# Nanobody design against a Sphingomonas DNA-binding protein

The target is a DNA-binding protein from an unclassified Sphingomonas.

Target sequence: MVSNASPADLLYGLAAIGDHLGLTARQVENLASKGELPTLKLASTVCARRSTIAKHFAAAERAAMTKREGR

Starting nanobody, numbered sequentially along the chain: QVQLVESGGGLVQAGGSLRLSCAASGRPISYFPMAWFRQAPGKEREFVAAVSVLGITNYADSVKGRFTISRDNAKNTVFLQMNSLKPEDTAVYYCAALLSFRGGYSESNVAYWGQGTQVTVSS

Predicted structure:
């Protein structure tokens, strides 16, 4: 039986974010530096939340669809 | 808590096709990489396919070119299109939410399992 205790929403470090997304840590760093990935820092460590990432890409997807549809 | 419920399994002749669906409730699947696993009688559960939150896919060698995983985050649903089915594809197929896309396919990387749906491929 799989526990229903929530997995941590916070992804701590570039490697963890990359493992989550299917990207390398370098790719994550590049996206974050361009402002294309919603990140935060805890001390010197780059972090991100699963929920914030999901909302970010959902919003970007909606914006792209609106432009394509001429709205 | 996430509940995952598979459907679309059944009996099909070799060479045929089936499409499995996995309906999720509770938390959005957009938070998780999603995957399909399968377990044949007398064998260990094995990885079939995964799709990241960005839509990047990975497949077991035994199903590449025949199976396609996809996700519809708006409908909170994951799909597995299975073409050119073979008798060795006979198994219970499980939907899963993963902790990470690159974290491997052991139980330690699975956050939530579905209940499973039977696929039987006859010769």
């Amino acid at each position: 039986m799989v526990s229903n205790a929530s997995p941590a929403d916070l992804l701590y470090g570039l490697a963890a974010i990359g493992d989550h997304l299917g990207l390398t840590a370098r790719q994550v760093e590049n996206l974050a530096s361009k402002g294309e990935l919603p990140t935060l820092k805890l001390a010197s460590t780059v972090c991100a939340r699963r929920s914030t990432i999901a909302k970010h890409f959902a919003a970007a997807e909606r914006a792209a669809m609106t432009k394509r549809e001429g709205r | 808590q996430v509940q995952l419920v598979e459907s679309g399994g059944g009996l099909v002749q070799a060479g045929g096709s089936l499409r499995l669906s996995c309906a999720a409730s509770g938390r959005p699947i957009s938070y998780f990489p999603m995957a399909w696993f399968r377990q044949a009688p007398g064998k260990e559960r094995e990885f079939v396919a995964a799709v990241s939150v960005l839509g990047i896919t990975n497949y077991a060698d035994s199903v590449k070119g025949r199976f396609t995983i996809s996700r519809d985050n708006a409908k909170n649903t994951v799909f597995l299109q299975m073409n050119s089915l073979k008798p060795e594809d006979t198994a219970v197929y499980y939907c899963a939410a993963l902790l990470s896309f690159r974290g491997g396919y052991s139980e330690s990387n699975v956050a939530y399992w579905g209940q499973g749906t039977q696929v039987t491929v006859s010769s």

All structures here are computed, and each outcome comes from comparing predicted interfaces rather than from measurement.

## F101Y

F101Y leaves predicted binding about the same, so the starting design remains the running best. In the binder's CDR3 loop, Phe101 forms a backbone-to-backbone hydrogen bond with target Asp19 and rests against target Gly22. Tyrosine keeps both interactions, and its extra hydroxyl appears to add little.

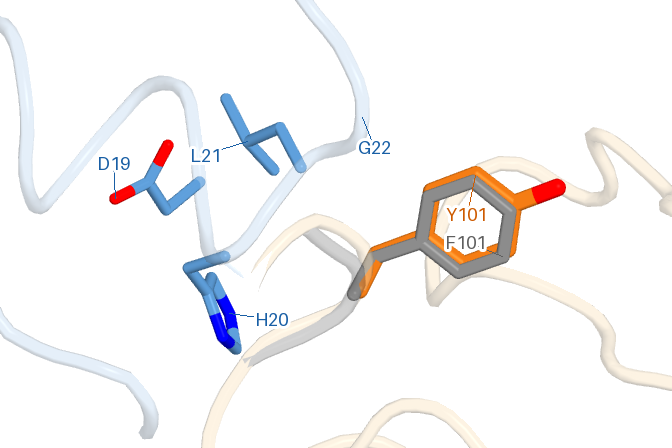
F101Y beside target Asp19, His20, Leu21 and Gly22, with the old side chain gray, the new one orange and target residues blue. Each close-up shows one of several predicted models, with close polar atoms joined by dashes; the text counts only contacts that most of the models share.

## Y31W and S52W

With Y31W and S52W, predicted binding is far weaker, and both are dropped. Binder Tyr31 in CDR1 lies against target Ser51 and Ala54, while binder Ser52 in CDR2 hydrogen-bonds to the backbone of target Leu21. The variant cannot be placed reliably on the target. Tryptophan may be too bulky to replace that small serine, though either mutation could be responsible.

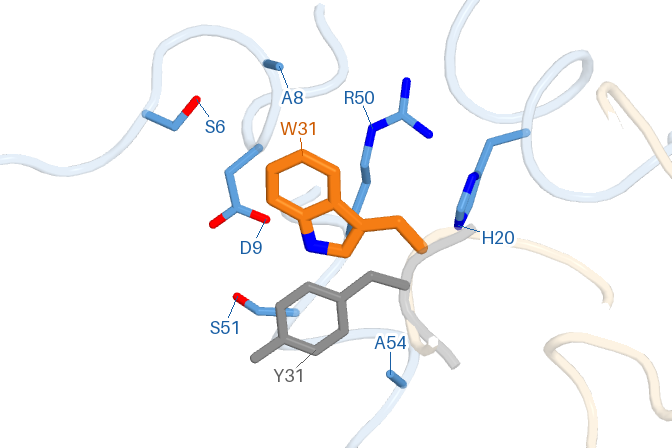
Y31W with nearby target residues, including Arg50, Ser51 and Ala54.

## R102F

R102F is predicted to weaken binding and is not kept. Binder Arg102 in CDR3 shares a backbone hydrogen bond with target Asp19, contacts Asp19 and Gly22, and hydrogen-bonds to the backbone of target Leu23. With phenylalanine, the binding position becomes uncertain. A plausible reason is that this site favors arginine's long, flexible side chain and hydrogen-bonding tip, both of which a phenyl ring lacks.

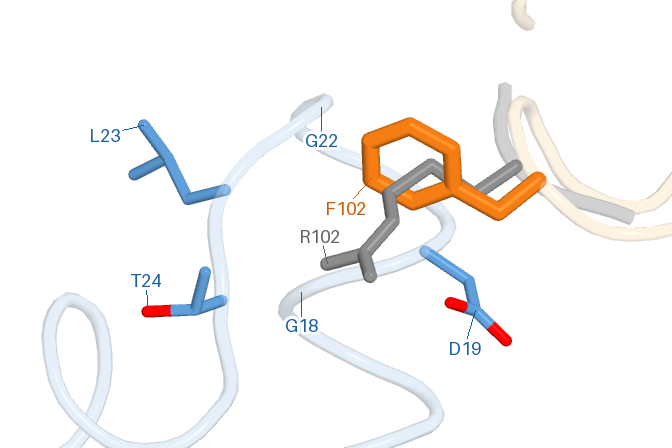
R102F near target Gly18, Asp19, Gly22, Leu23 and Thr24.

## F32Q, P33T and L54M

The variant carrying F32Q, P33T and L54M scores far below the running best and is discarded. In CDR1, binder Phe32 meets target Pro7, and binder Pro33 grazes target His20. Binder Leu54 in CDR2 sits against a hydrophobic patch of target Leu21, Leu23 and Phe57. No dependable arrangement emerges for the variant. Losing a ring, freeing a proline's backbone or substituting flexible methionine might each contribute.

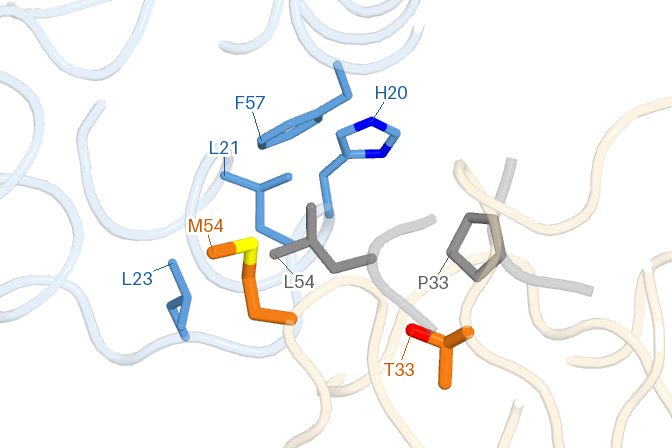
L54M and P33T with target His20, Leu21, Leu23 and Phe57.

## F101L and Y112V

Computed binding goes down with F101L and Y112V, so neither is carried forward. Both remove aromatic rings from CDR3: binder Phe101 lies beside target Gly22, and binder Tyr112 against target Pro7. Flat rings often fit well against glycine and proline, and smaller aliphatic side chains may cover them less effectively. The variant's placement is too uncertain to confirm this.

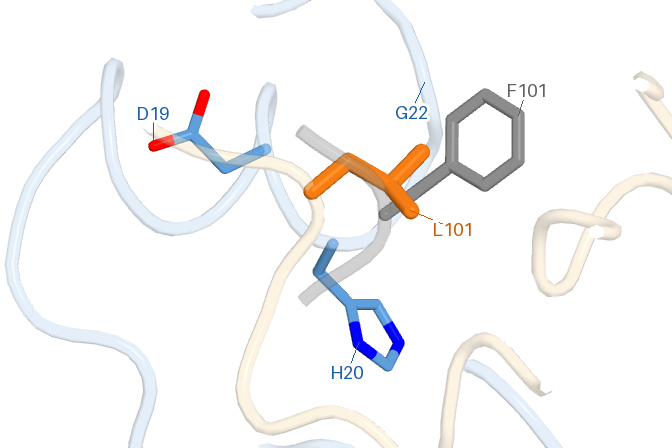
F101L next to target Asp19, His20 and Gly22.

## Y31L, L54I and Y112W

Y31L, L54I and Y112W together are predicted to strengthen binding, and this variant becomes the running best. Where binder Tyr31 touched target Ser51 and Ala54, Leu31 touches Arg50 and Ser51 and hydrogen-bonds to Arg50 through its backbone. Binder Ile54 keeps the patch of target Leu21, Leu23 and Phe57, and binder Trp112 offers target Pro7 a broader ring. The shift toward Arg50 is the most visible change, but the gain belongs to the set.

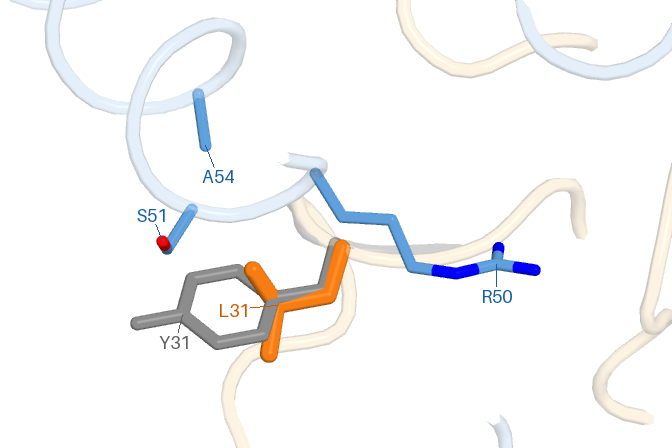
Y31L alongside target Arg50, Ser51 and Ala54.

## S100N

S100N scores about level with the running best and is not adopted. In the binder's CDR3, asparagine contacts target Asp19 just as serine does. Elsewhere, binder Leu31 loses its hydrogen bond to target Arg50, binder Phe32 leaves that same arginine, and binder Val53 parts from target Leu21. These losses carry no evident net cost, so not every modelled contact is decisive.

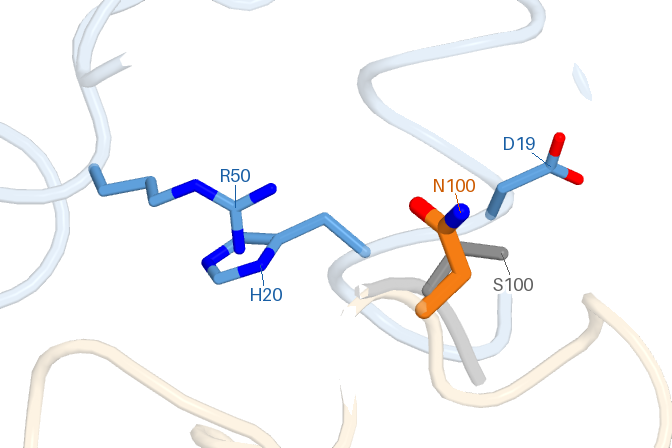
S100N with target Asp19, His20 and Arg50.

## S30A, L31I and R102H

Predicted binding is much weaker with S30A, L31I and R102H, and all are dropped. Binder Ser30 in CDR1 only brushes target Ala54, whereas binder Leu31 engages target Arg50 and Ser51, and binder Arg102 spans target Asp19, Gly22 and Leu23. The variant has no trustworthy binding position. Histidine's shorter reach is a reasonable suspect given R102F, but isoleucine's branching near the backbone could also disturb CDR1.

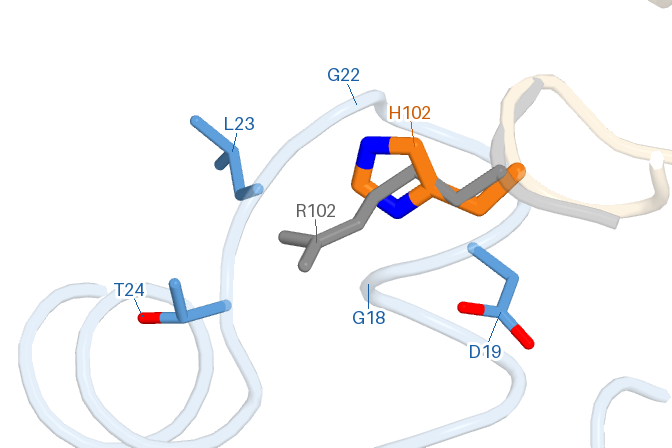
R102H near target Gly18, Asp19, Gly22, Leu23 and Thr24.

## I56W, L99M and R102L

I56W, L99M and R102L send computed binding sharply down, leaving the running best unchanged. Binder Ile56 in CDR2 lies against target Gly22 and Leu23. Binder Leu99 in CDR3 touches target Pro7 and hydrogen-bonds through its backbone to target Arg50. The variant's contacts cannot be read with confidence. Leucine at binder position 102 gives up arginine's polar tip, and tryptophan may crowd the same target loop, but their effects cannot be separated.

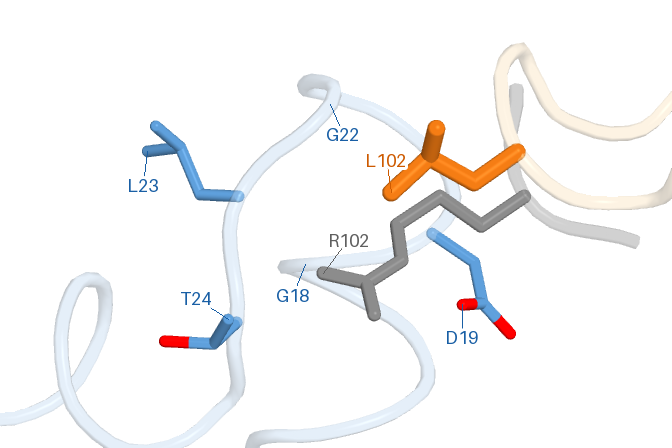
R102L beside target Gly18, Asp19, Gly22, Leu23 and Thr24.

## L99I

With L99I alone, predicted binding is stronger, giving a new running best. Binder Ile99 retains leucine's contact with target Pro7 and the backbone hydrogen bond to target Arg50. The addition lies elsewhere in CDR3, where binder Ala111 now reaches Pro7 too. Isoleucine branches closer to the backbone than leucine, which may settle the loop more snugly around the proline.

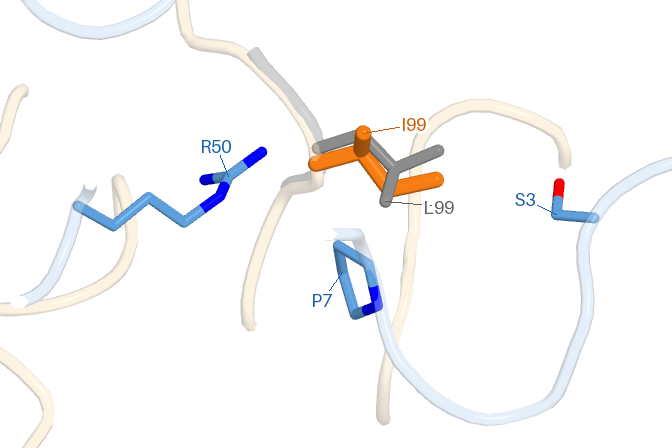
L99I with target Ser3, Pro7 and Arg50.

## F32I, V53I and I54L

The combination of F32I, V53I and I54L scores well below the running best and is set aside. Binder Phe32 contacts target Pro7 and Arg50, binder Val53 contacts target His20 and Leu21, and binder Ile54 covers the hydrophobic patch. The variant's placement is unreliable. Leucine already occupied position 54 in the starting design, so suspicion leans toward the lost ring at 32 or the extra bulk at 53. Staying hydrophobic evidently does not guarantee a fit.

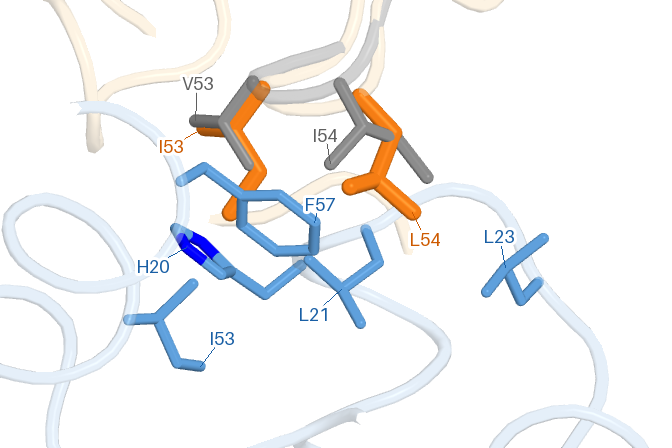
I54L and V53I near target His20, Leu21, Leu23, Ile53 and Phe57, with the variant overlaid on the earlier design's pose.

## V53S, A111M and W112H

V53S, A111M and W112H are predicted to weaken binding and are not retained. Binder Ser53 trades valine's contacts with target His20 and Leu21 for a hydrogen bond to His20. Binder Met111 reaches target Ser6 as well as Pro7, but His112 loses tryptophan's steady hold on both. Binder Arg27 also gains a hydrogen bond to target Ser6, and binder Ser52 a contact with target Leu21. The gains apparently fail to repay the lost nonpolar surface.

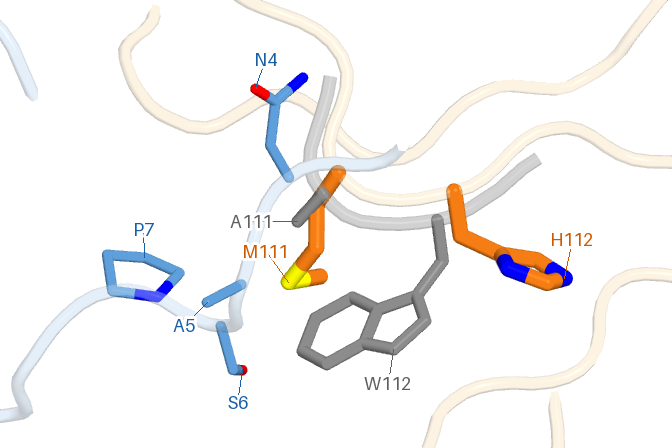
A111M and W112H beside target Asn4, Ala5, Ser6 and Pro7.

## S30R and S100I

Computed binding falls steeply with S30R and S100I, and both are discarded. Binder Ser30 sits at the fringe near target Ala54, while binder Ser100 contacts target Asp19. No convincing complex is predicted. Branched, nonpolar isoleucine may be a poor neighbor for the charged aspartate, although the large arginine at position 30 could also be the cause.

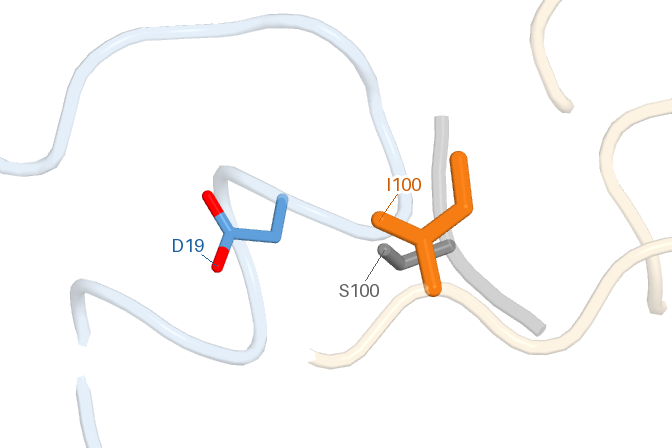
S100I near target Asp19, with the variant superimposed on the earlier design's pose.

## F32Y and S100R

F32Y with S100R scores above the running best and takes its place. Binder Tyr32 keeps the ring against target Pro7 but no longer touches target Arg50, and binder Leu31 loses its hydrogen bond to Arg50. Binder Arg100 contacts target Asp19, as serine did. A positive charge near the aspartate may help, though no salt bridge is identified. The contacts alone do not explain the gain or assign it to either mutation.

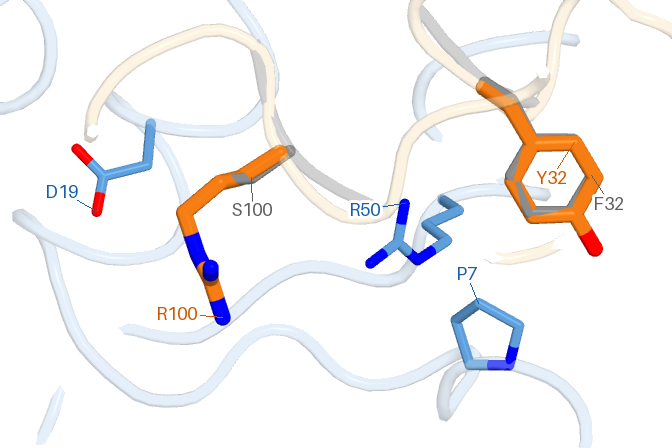
F32Y and S100R with target Pro7, Asp19 and Arg50.

## S30G, Y32F and R100G

Predicted binding is far weaker after S30G, Y32F and R100G, so none is kept. Binder Gly30 skims target Ala54 as serine did, and Phe32 stays on target Pro7, but Gly100 hardly reaches target Asp19. Binder Ile56 also loses target Leu23. New hydrogen bonds, from binder Gln1 to target Ser6 and from the backbones of binder Arg102 and Gly103 to Asp19, do not compensate. The glycines may loosen their loops, besides removing a side chain from beside Asp19.

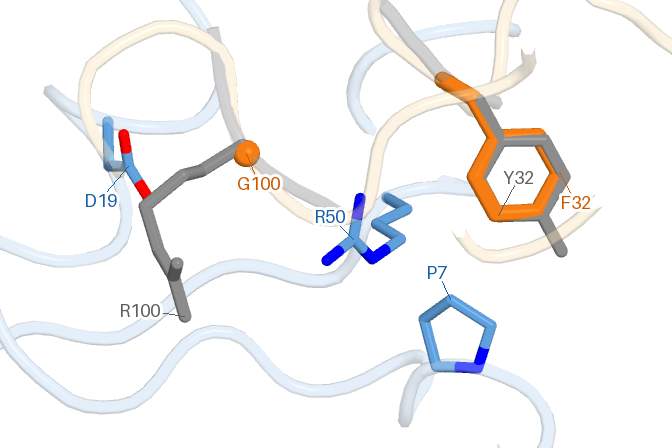
Y32F and R100G near target Pro7, Asp19 and Arg50.

## I56V, F101V and W112F

I56V, F101V and W112F are predicted to weaken binding greatly, and the running best stands. Binder Val56 only grazes target Leu21 and Gly22, where isoleucine lay against Gly22 and Leu23. Binder Val101 keeps the backbone bond to target Asp19 but loses Gly22, and binder Phe112 keeps target Ser6 but loses Pro7. Binder Arg102's backbone bond to Asp19 also disappears. Every mutation shrinks a side chain, suggesting that the interface is left underfilled.

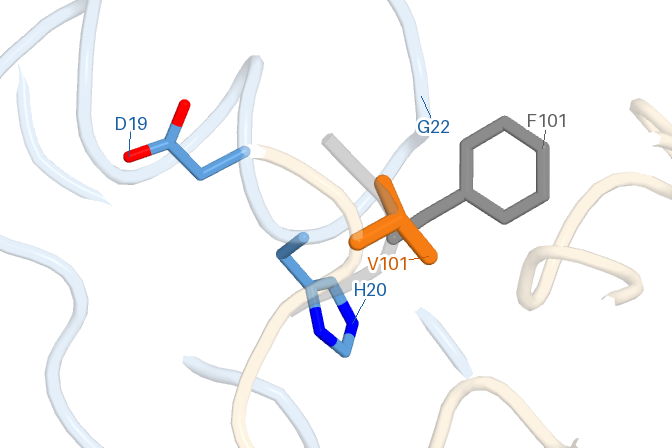
F101V beside target Asp19, His20 and Gly22.

## S52T, I56V and R102H

With S52T, I56V and R102H, computed binding goes down a long way, and the variant is dropped. Binder Thr52 preserves the hydrogen bond to target Leu21's backbone and adds contacts with Leu21 and Gly22. Binder Val56 keeps target Gly22 but loses Leu23. Binder His102 only just reaches target Asp19, giving up arginine's backbone bond there and its contacts with Gly22, Leu23 and Thr24. That loss is the likeliest cause and agrees with R102F, though it is not isolated here.

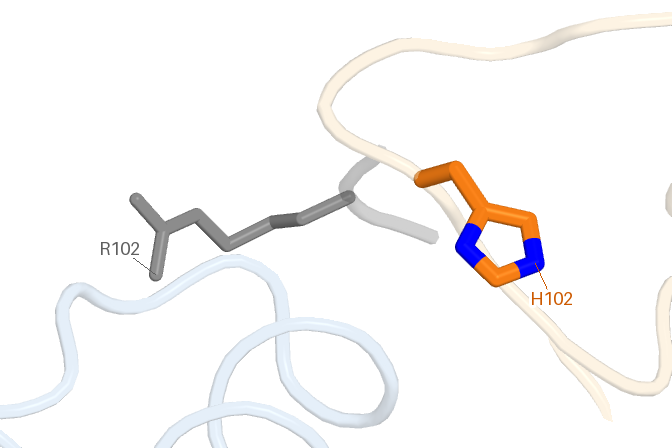
R102H, with the old binder overlaid on the new pose and no target residue close enough to be drawn.

## The final design

The overall best carries Y31L, F32Y, L54I, L99I, S100R and Y112W. Its predicted binding is far stronger than that of the starting design, and its interface is modelled with confidence.

Final sequence: QVQLVESGGGLVQAGGSLRLSCAASGRPISLYPMAWFRQAPGKEREFVAAVSVIGITNYADSVKGRFTISRDNAKNTVFLQMNSLKPEDTAVYYCAALIRFRGGYSESNVAWWGQGTQVTVSS

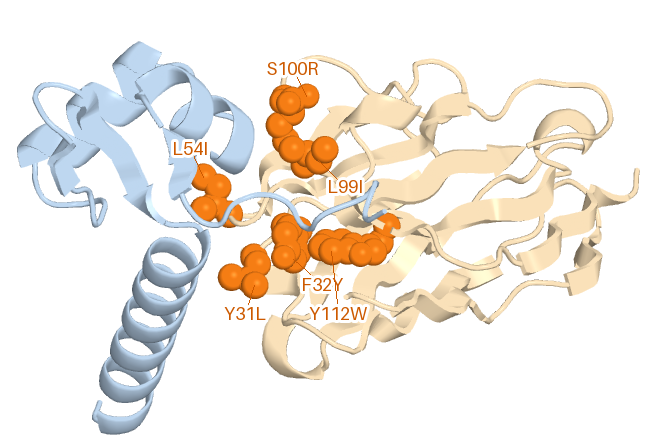
The whole final complex, with the target pale blue, the binder pale orange and side chains that differ from the start as orange spheres.

## What this target wants from a binder

Along target Asp19 to Thr24, the predictions favor backbone hydrogen bonds to Asp19 from binder positions 101 and 102. Position 101 accepts phenylalanine or tyrosine, while position 102 prefers arginine to every replacement tried. Binder position 100 accommodates polar side chains, with arginine present in the best design.

Around target Leu21, Leu23 and Phe57, the favored CDR2 combines a small hydrogen-bonding serine at 52 with valine at 53 and isoleucines at 54 and 56. Near target Ser6 and Pro7, the predictions favor an aromatic ring at binder position 32, tryptophan at 112 and isoleucine at 99, the only improvement shown by a single mutation. The backbone of binder Ile99 also holds target Arg50, with binder Leu31 alongside.

The predictions argue against replacing binder Arg102, removing the rings at 32, 101 or 112, shortening Ile56, putting tryptophan at 52 or 56, and using glycine or isoleucine at 100. Apart from Arg102, these cautions rest on combined mutations and are less certain. Overall, the favored designs keep well-fitted side chains against the target's loops, and extra hydrogen bonds do not appear to make up for losing them.